The target is bacteriophage lambda head decoration protein D: MKFTQKEYGSPIEILKFNDFKGEACMVSDSGVTADSNGNKIVKAGTPHPANDATCKGILLHDVDVTYGEAPGTRIFEGSIDNKKLAKNSVTVSAEAKSALPRVTFFD

The starting design is a helical minibinder of 91 residues: SLYQRYLRIMRKLVRLFRRYQAFLGALGPGMKKGPLSKEKKREAIQIIRNFIRTAKEIRRDLRKLGEYDDADFVQRFIEHGEEVLKAVKNN

A model of the two together, with the target as the first chain:
Amino acid sequence: MKFTQKEYGSPIEILKFNDFKGEACMVSDSGVTADSNGNKIVKAGTPHPANDATCKGILLHDVDVTYGEAPGTRIFEGSIDNKKLAKNSVTVSAEAKSALPRVTFFD
Amino acid sequence: SLYQRYLRIMRKLVRLFRRYQAFLGALGPGMKKGPLSKEKKREAIQIIRNFIRTAKEIRRDLRKLGEYDDADFVQRFIEHGEEVLKAVKNN
């Protein structure tokens, strides 16, 4: 399932510019630690499916995986603000960045 | 055209997907504060059932168009909805 900023609506907080292309994905709960309230959250900006050369996109929004694998949105084209990723304590590896040639990361 | 029919289905799916994500974002914090009230529990169950029903209709329509990969994604969406429904019922 593919969509653009136009179909999706307002941008999520990790973007530098309000122009992206994304797709639906299933976000795994494997290895996700519950927070103090018992919720398992995969933060916006997380590389998907992994933070390595297999990366296919960057999560556009937080995904609650408390109840198991959950639907999310990953962008494969667009402009990401590294300062906003840092707010979410997210680091995108060089390998993941290389796997995403249509995504630009702005300092 | 078949393409225009596909686009209408996909727009419906995008709207459903966005509403479901917003609902989960509200549901999680609500359940963190303790068991839902009987009223809120009933409301959540009805909302989740409506999501599942709409998703099943969309999956059927995608299969009629031969869009099996998209229909398979919708099936995984439905399965997630059923797990959330179970969690709410047991809350």
């Amino acid at each position: 399932m593919k969509f653009t900023q136009k179909e999706y609506g307002s941008p999520i907080e990790i973007l530098k510019f309000n122009d992206f292309k994304g797709e639906a994905c299933m976000v795994s709960d494997s290895g996700v630690t519950a927070d103090s309230n018992g919720n398992k959250i995969v933060k916006a900006g997380t590389p998907h499916p992994a933070n390595d050369a297999t990366c296919k996109g960057i999560l556009l929004h937080d995904v609650d995986v408390t109840y198991g694998e959950a639907p999310g949105t990953r962008i494969f084209e667009g402009s990401i603000d590294n300062k906003k990723l840092a707010k979410n304590s997210v680091t995108v590896s060089a390998e993941a960045k290389s796997a995403l040639p249509r995504v630009t990361f702005f300092d | 055209s078949l393409y225009q029919r596909y686009l209408r289905i996909m727009r419906k799916l995008v709207r459903l997907f966005r509403r479901y994500q917003a609902f989960l974002g509200a549901l999680g914090p609500g359940m963190k504060k303790g068991p839902l009230s009987k009223e809120k529990k009933r409301e959540a169950i009805q909302i989740i059932r409506n999501f599942i029903r709409t998703a099943k209709e969309i999956r059927r329509d995608l299969r009629k168009l031969g869009e099996y990969d998209d229909a398979d994604f919708v099936q995984r969406f439905i399965e997630h909805g059923e797990e959330v429904l179970k969690a709410v019922k047991n809350n």

The site takes in the target's N-terminal residues, a strand carrying Ala24, Cys25 and Met26, and a stretch of loop and strand from Leu60 to Thr73. The binder initially meets it with helices 1 and 3. All structures and binding outcomes here are computed, and none is measured. Each variant is built on the best design so far, the incumbent, and compared with it.

F73L+R76M changes binder helix 3. Phe73 lies against target Met1, Ala24, Cys25, Met26 and Pro71, while Arg76 touches target Met26 and forms a salt bridge with Glu69. Computed binding goes down. The variant cannot be placed reliably, and either reduced packing or the lost charge pair could be responsible.

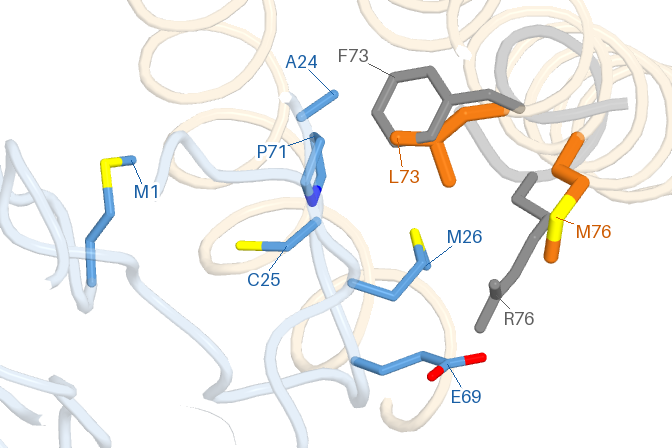
F73L+R76M, with old side chains gray, new ones orange, and target residues including Met26 and Glu69 blue. These views use one predicted model apiece and draw its polar contacts as dashes; the text goes by what most predictions agree on, which may be fewer bonds.

In Y20P+M31V+H80V, Tyr20 starts out against target Pro71, Met31 grazes target Tyr67, and His80 meets target Ala70 and Pro71. Computed binding falls, with no dependable pose. Proline probably disturbs helix 1, though its effect cannot be separated from those of the valines.

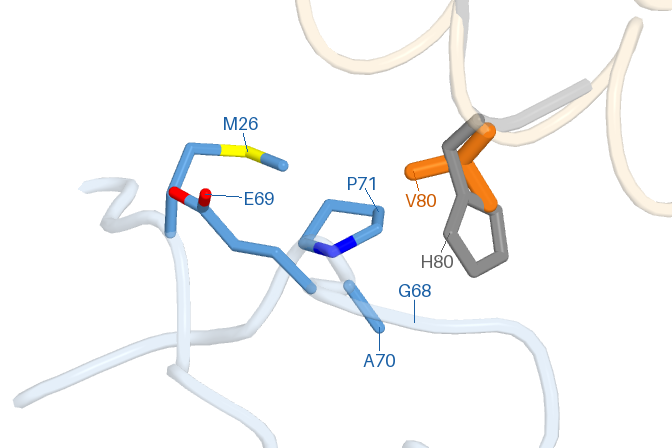
H80V, overlaid on the earlier pose, near target Ala70 and Pro71.

L13E+Q21F+R76I replaces a leucine touching target Met1, a glutamine that hydrogen-bonds to target Tyr8 and touches His61, and the arginine paired with target Glu69. Computed binding goes down, and the pose is uncertain. Removing polar partners while charging a nonpolar contact plausibly mismatches the surfaces.

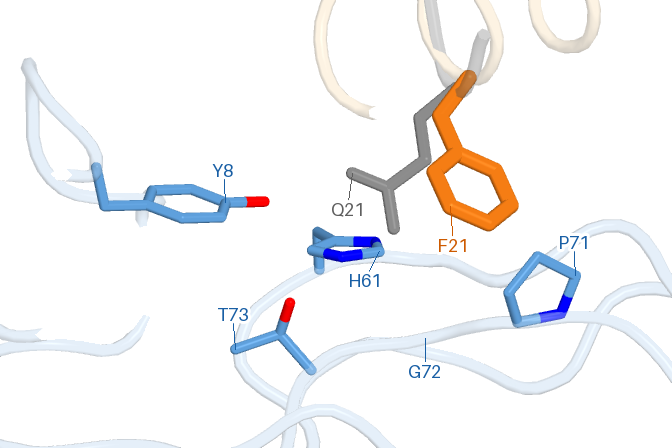
Q21F, overlaid on the earlier pose, near target Tyr8 and His61.

G30E+K40D+F73M puts acids at two positions without steady target contact and replaces the ring lying on the target's Ala24 to Met26 strand. Computed binding rises sharply, making this the incumbent. The pose shifts: Glu30 and Asp40 each pack against target Lys2 and Phe3 and form a salt bridge with Lys2. Met73 keeps the strand but gives up target Met1 and Pro71, and binder Leu13 and Val14 reach target Ala24. Charge pairing is an attractive explanation, although no mutation is tested alone.

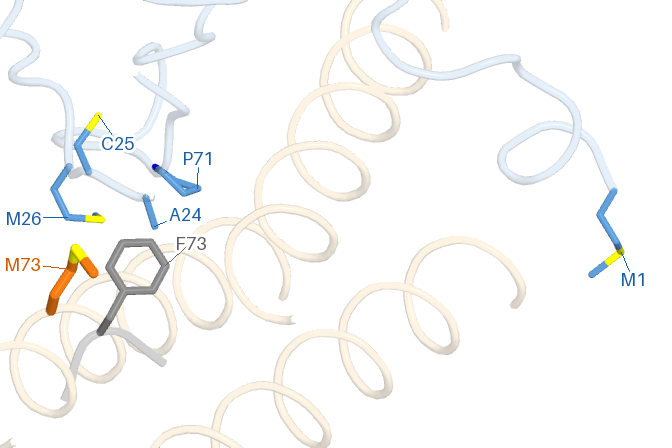
F73M with target Met1, Ala24, Cys25, Met26 and Pro71.

L24R+D40Y+E43W alters Leu24, which touches target Asp64, and two acids of helix 2. Asp40 pairs with target Lys2, and Glu43 hydrogen-bonds to the backbone of target Lys2 and Phe3. Computed binding drops steeply, leaving no trustworthy pose. Bulky aromatics probably cannot reproduce the carboxylates' hold on the target's N-terminus.

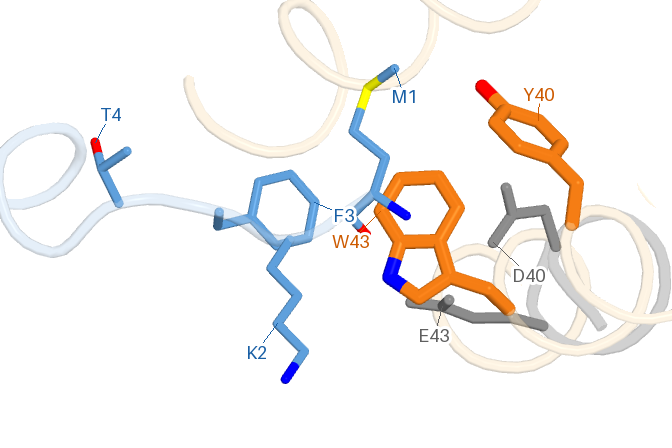
D40Y+E43W with target Met1 through Thr4.

A26E+E30V+K32N falls within helix 1, where Ala26 brushes target Phe3, Glu30 pairs with target Lys2, and Lys32 touches target Asn37. Computed binding goes far down. No clear placement emerges, so the missing salt bridge is only one candidate cause.

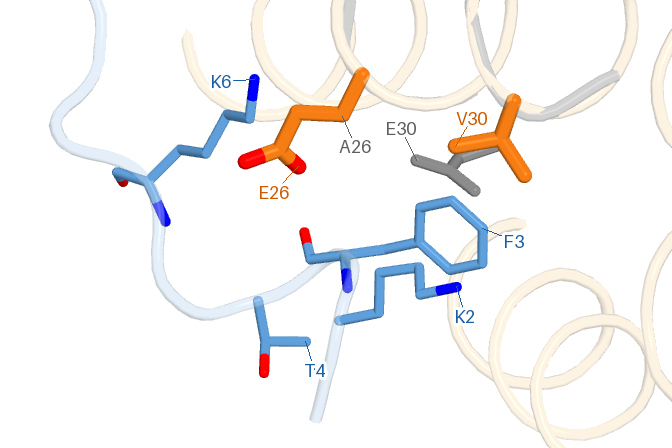
A26E+E30V, overlaid on the earlier pose, near target Lys2 and Phe3.

M73Y changes only the methionine resting on target Ala24, Cys25 and Met26. The result is a large fall in computed binding, without a reliable pose. In the shifted arrangement, this patch may accommodate a flexible nonpolar chain more easily than a rigid ring bearing a hydroxyl.

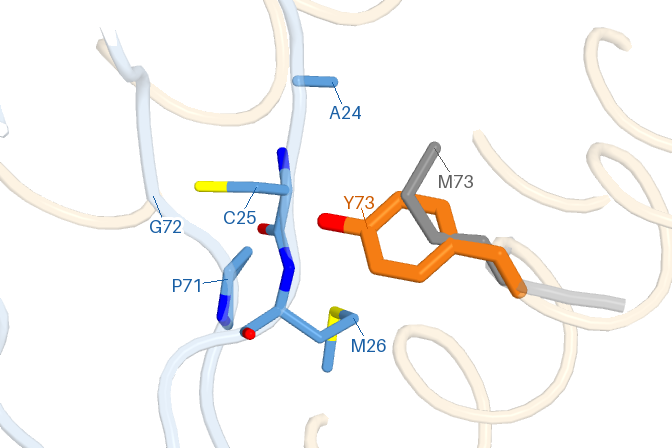
M73Y, overlaid on the earlier pose, near target Ala24, Cys25 and Met26.

E43P+A87L replaces the glutamate bonded to the target's N-terminal backbone and an alanine touching target Tyr67. Computed binding falls sharply. Leu87 still meets Tyr67, but Pro43 touches only target Met1. The lost hydrogen bonds and proline's strain on helix 2 are the likelier causes, though the leucine may contribute.

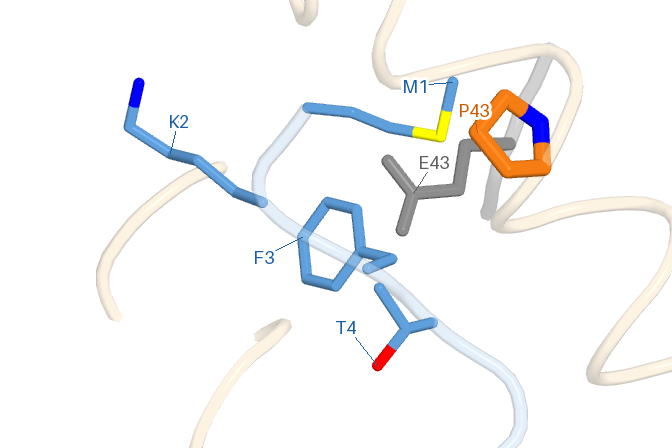
E43P with target Met1, Lys2, Phe3 and Thr4.

F23T+M73V+R76V acts on Phe23, which lies against target Phe3, and on Met73 and Arg76, which share target Met26. Computed binding goes down a long way, and the binder's position is unresolved. Short, beta-branched side chains probably cover less surface and suit helices poorly, and valine cannot pair with target Glu69.

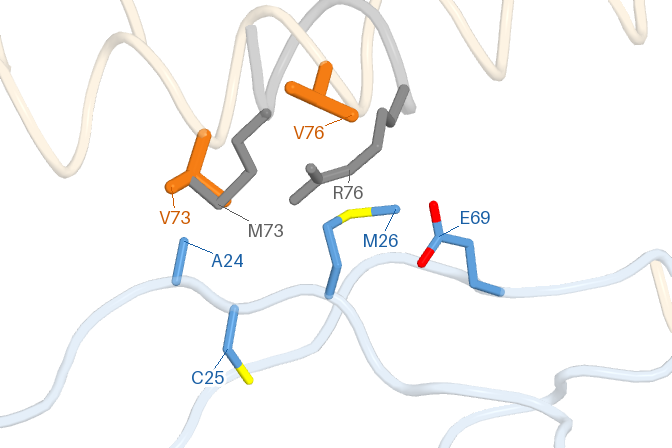
M73V+R76V with target Ala24, Cys25, Met26 and Glu69.

K32I+D40W+H80I puts hydrophobic residues where Lys32 meets target Asn37, Asp40 pairs with target Lys2, and His80 contacts target Tyr67, Ala70 and Pro71. Computed binding drops heavily, with no credible pose. Both variants that replace Asp40 fare badly, consistent with a role for its charge, but neither isolates it.

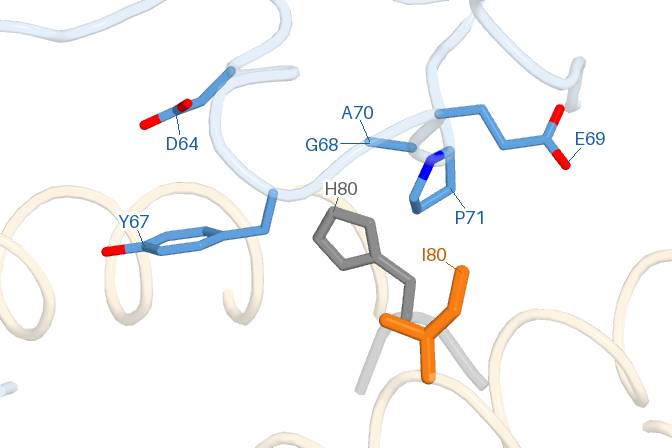
H80I with target Tyr67, Ala70 and Pro71.

R19Y exchanges a helix 1 arginine that has no steady target contact in the incumbent. Computed binding goes far down, and the complex is no longer modelled with confidence. The contacts do not explain this result.

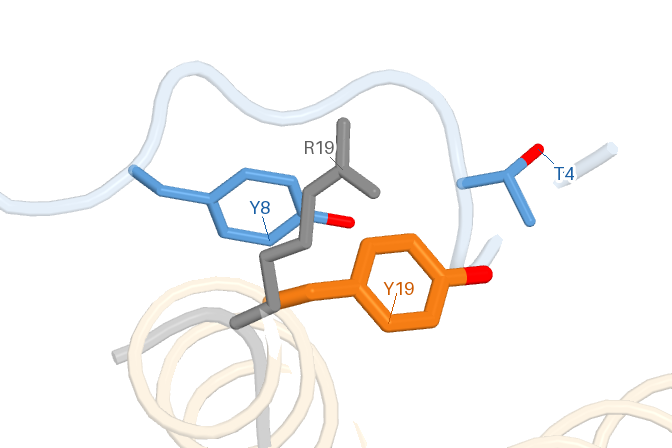
R19Y, overlaid on the earlier pose, near target Thr4 and Tyr8.

F17L shrinks a helix 1 side chain that lies against target Ala24, Met26 and Pro71. Computed binding falls steeply. Leu17 retains Ala24 and Pro71 but loses Met26, while binder Phe77 gains target Ala24 and Met26. Leucine's shape may fit this space poorly, although the contact changes look modest for so large an effect.

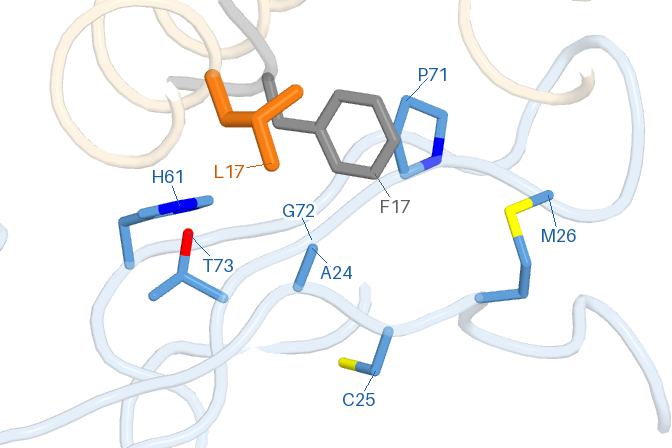
F17L with target Ala24, Met26 and Pro71.

F17V puts a still smaller residue in place of the same ring on target Ala24, Met26 and Pro71. Computed binding goes up, and the variant becomes the incumbent. Val17 sits against target Pro71 and Gly72, while binder Phe77 takes up target Ala24, Cys25 and Met26. Leucine also lets Phe77 approach, so making room cannot be the whole reason. Valine's compact shape may allow a better joint fit.

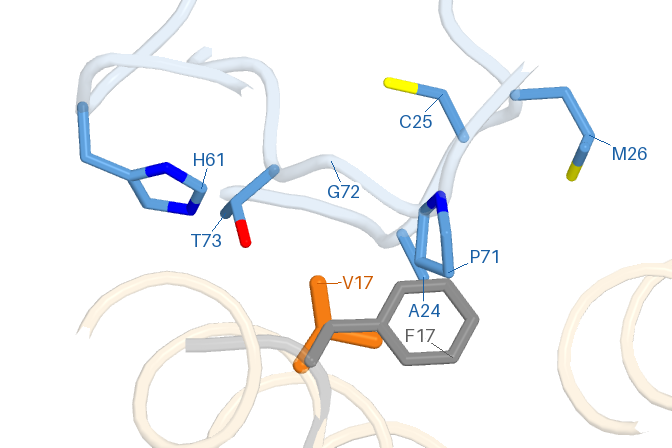
F17V with target Ala24, Met26, Pro71 and Gly72.

M31S shortens a methionine that only grazes target Tyr67. Computed binding goes down. Ser31 remains a marginal contact, but binder Val84 loses target Tyr67 and binder Glu43 loses a hydrogen bond to target Thr4, suggesting an indirect effect on how the binder sits.

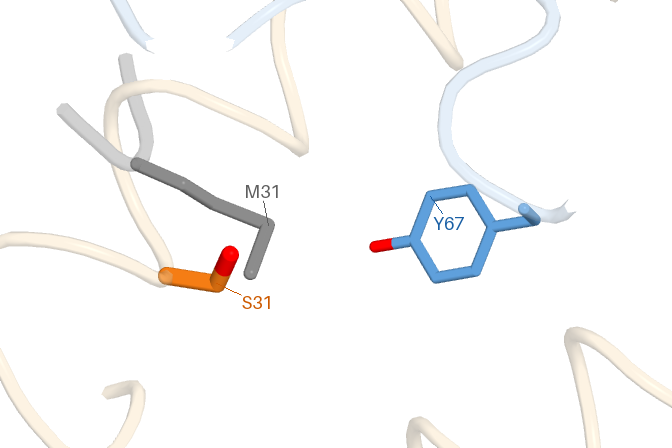
M31S with target Tyr67.

Q21Y replaces a glutamine that now touches target His61 and Val63 and hydrogen-bonds to the backbone of target Asp64 and Pro71. A large drop in computed binding follows, with no settled pose. The amide can donate and accept hydrogen bonds in a geometry that tyrosine probably cannot match.

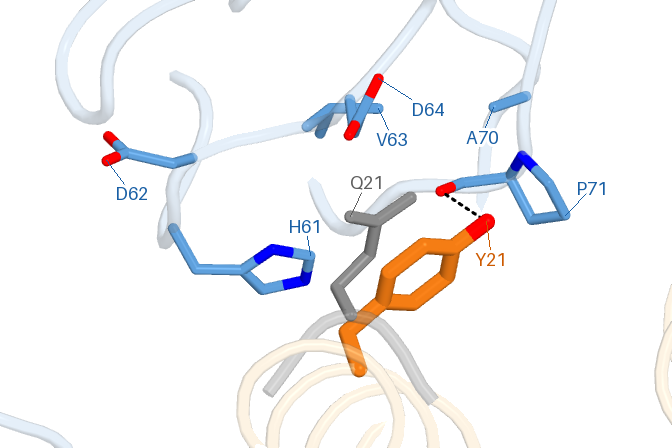
Q21Y with target His61, Val63, Asp64 and Pro71.

L24Y enlarges the helix 1 residue beside target Asp64. Computed binding falls sharply. Tyr24 keeps that contact, but others lapse: binder Lys32 with target Asn37, binder Glu43 packing with target Lys2, and binder Val84 with target Tyr67. The ring may nudge the surfaces apart.

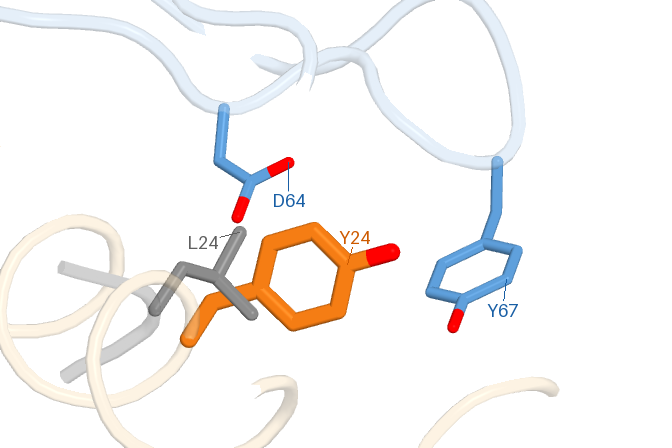
L24Y with target Asp64 and Tyr67.

Q21E+I47Q changes the glutamine bonded to the backbone of target Asp64 and Pro71, along with an isoleucine touching target Phe3 and Thr4. Computed binding holds about level, and the incumbent stays. Glu21 hydrogen-bonds to target Thr73 instead, Gln47 keeps target Phe3, and binder Arg18 gains a hydrogen bond to target His61. The new polar contacts may offset those lost.

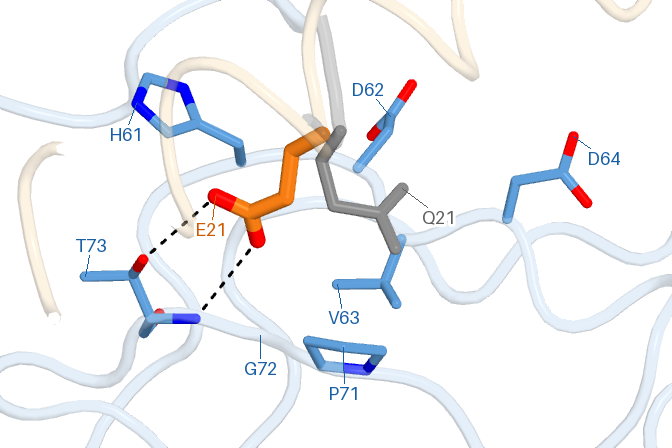
Q21E with target His61, Asp64, Gly72 and Thr73.

R18I+E83R replaces an arginine lying against target Leu60 and a helix 3 glutamate with no steady target partner. Computed binding rises, and both mutations are carried forward. Ile18 keeps the Leu60 contact, and Arg83 hydrogen-bonds to the backbone of target Tyr67. The gain could come from a better nonpolar match, the added bond, or both.

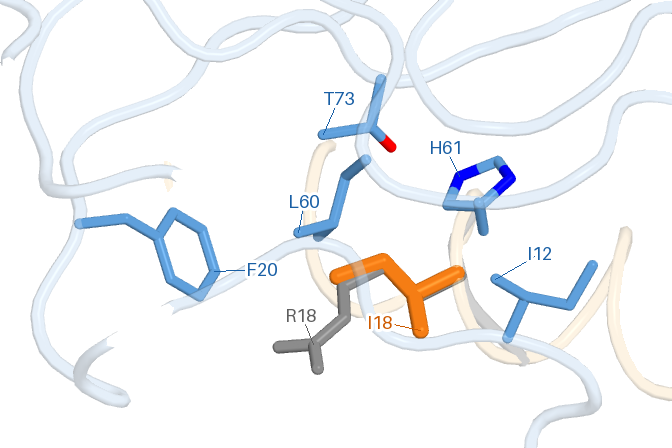
R18I with target Ile12, Phe20 and Leu60.

Y20M+V84L alters the tyrosine on target Pro71 and the valine on target Tyr67. Computed binding goes down. Leu84 retains its partner, but Met20 makes no steady contact, and binder Gln21 trades its backbone bonds for one to target Thr73. Loss of ring packing against proline is a plausible cause, though it is not isolated.

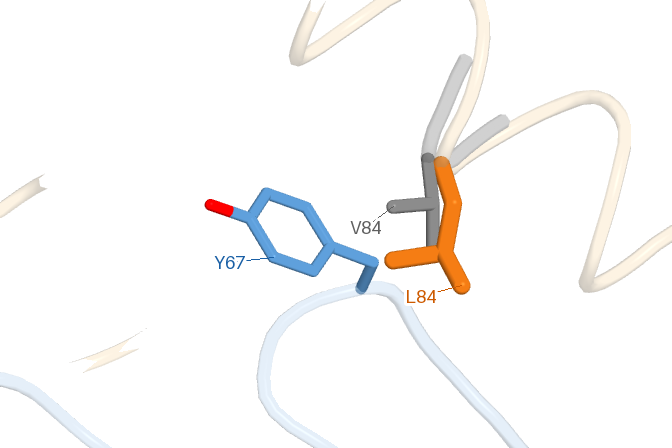
V84L with target Tyr67.

The best design overall, with computed binding far above that of the start, is F17V+R18I+G30E+K40D+F73M+E83R: SLYQRYLRIMRKLVRLVIRYQAFLGALGPEMKKGPLSKEDKREAIQIIRNFIRTAKEIRRDLRKLGEYDDADMVQRFIEHGERVLKAVKNN

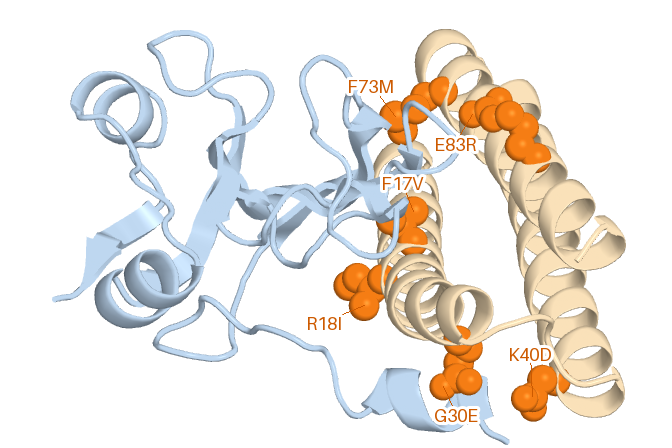
The final complex, with the target pale blue, the binder pale orange, and side chains that differ from the start as orange spheres.

The predictions favor a binder that engages three parts of this target. At the target's N-terminus, they favor acids at binder positions 30 and 40 to pair with Lys2, and a glutamate at 43 to hydrogen-bond to the backbone. Binder Phe23, Leu27, Ala44 and Ile47 provide a nonpolar setting for target Phe3. The support for this arrangement comes from modelled contacts and combined mutations.

Over the target's Ala24 to Met26 strand and Pro71, they favor nonpolar packing of a particular shape. The binder does best with valine at 17 rather than phenylalanine or leucine, and methionine at 73 rather than tyrosine. Its Tyr20, Phe77 and His80 supply rings, and its Arg76 pairs with target Glu69 alongside.

Along the target's Leu60 to Tyr67 loop, they favor a slender hydrogen-bonding side chain at binder position 21 and leucine rather than tyrosine at 24. Binder Ile18 meets target Leu60, while binder Arg83, Val84 and Ala87 gather at target Tyr67.

The predictions argue against proline within the helices, aromatics at position 21, and hydrophobic replacements for the charged contacts. They also favor keeping binder Arg19 and Met31, since changing either alone lowers computed binding even when it makes little direct contact.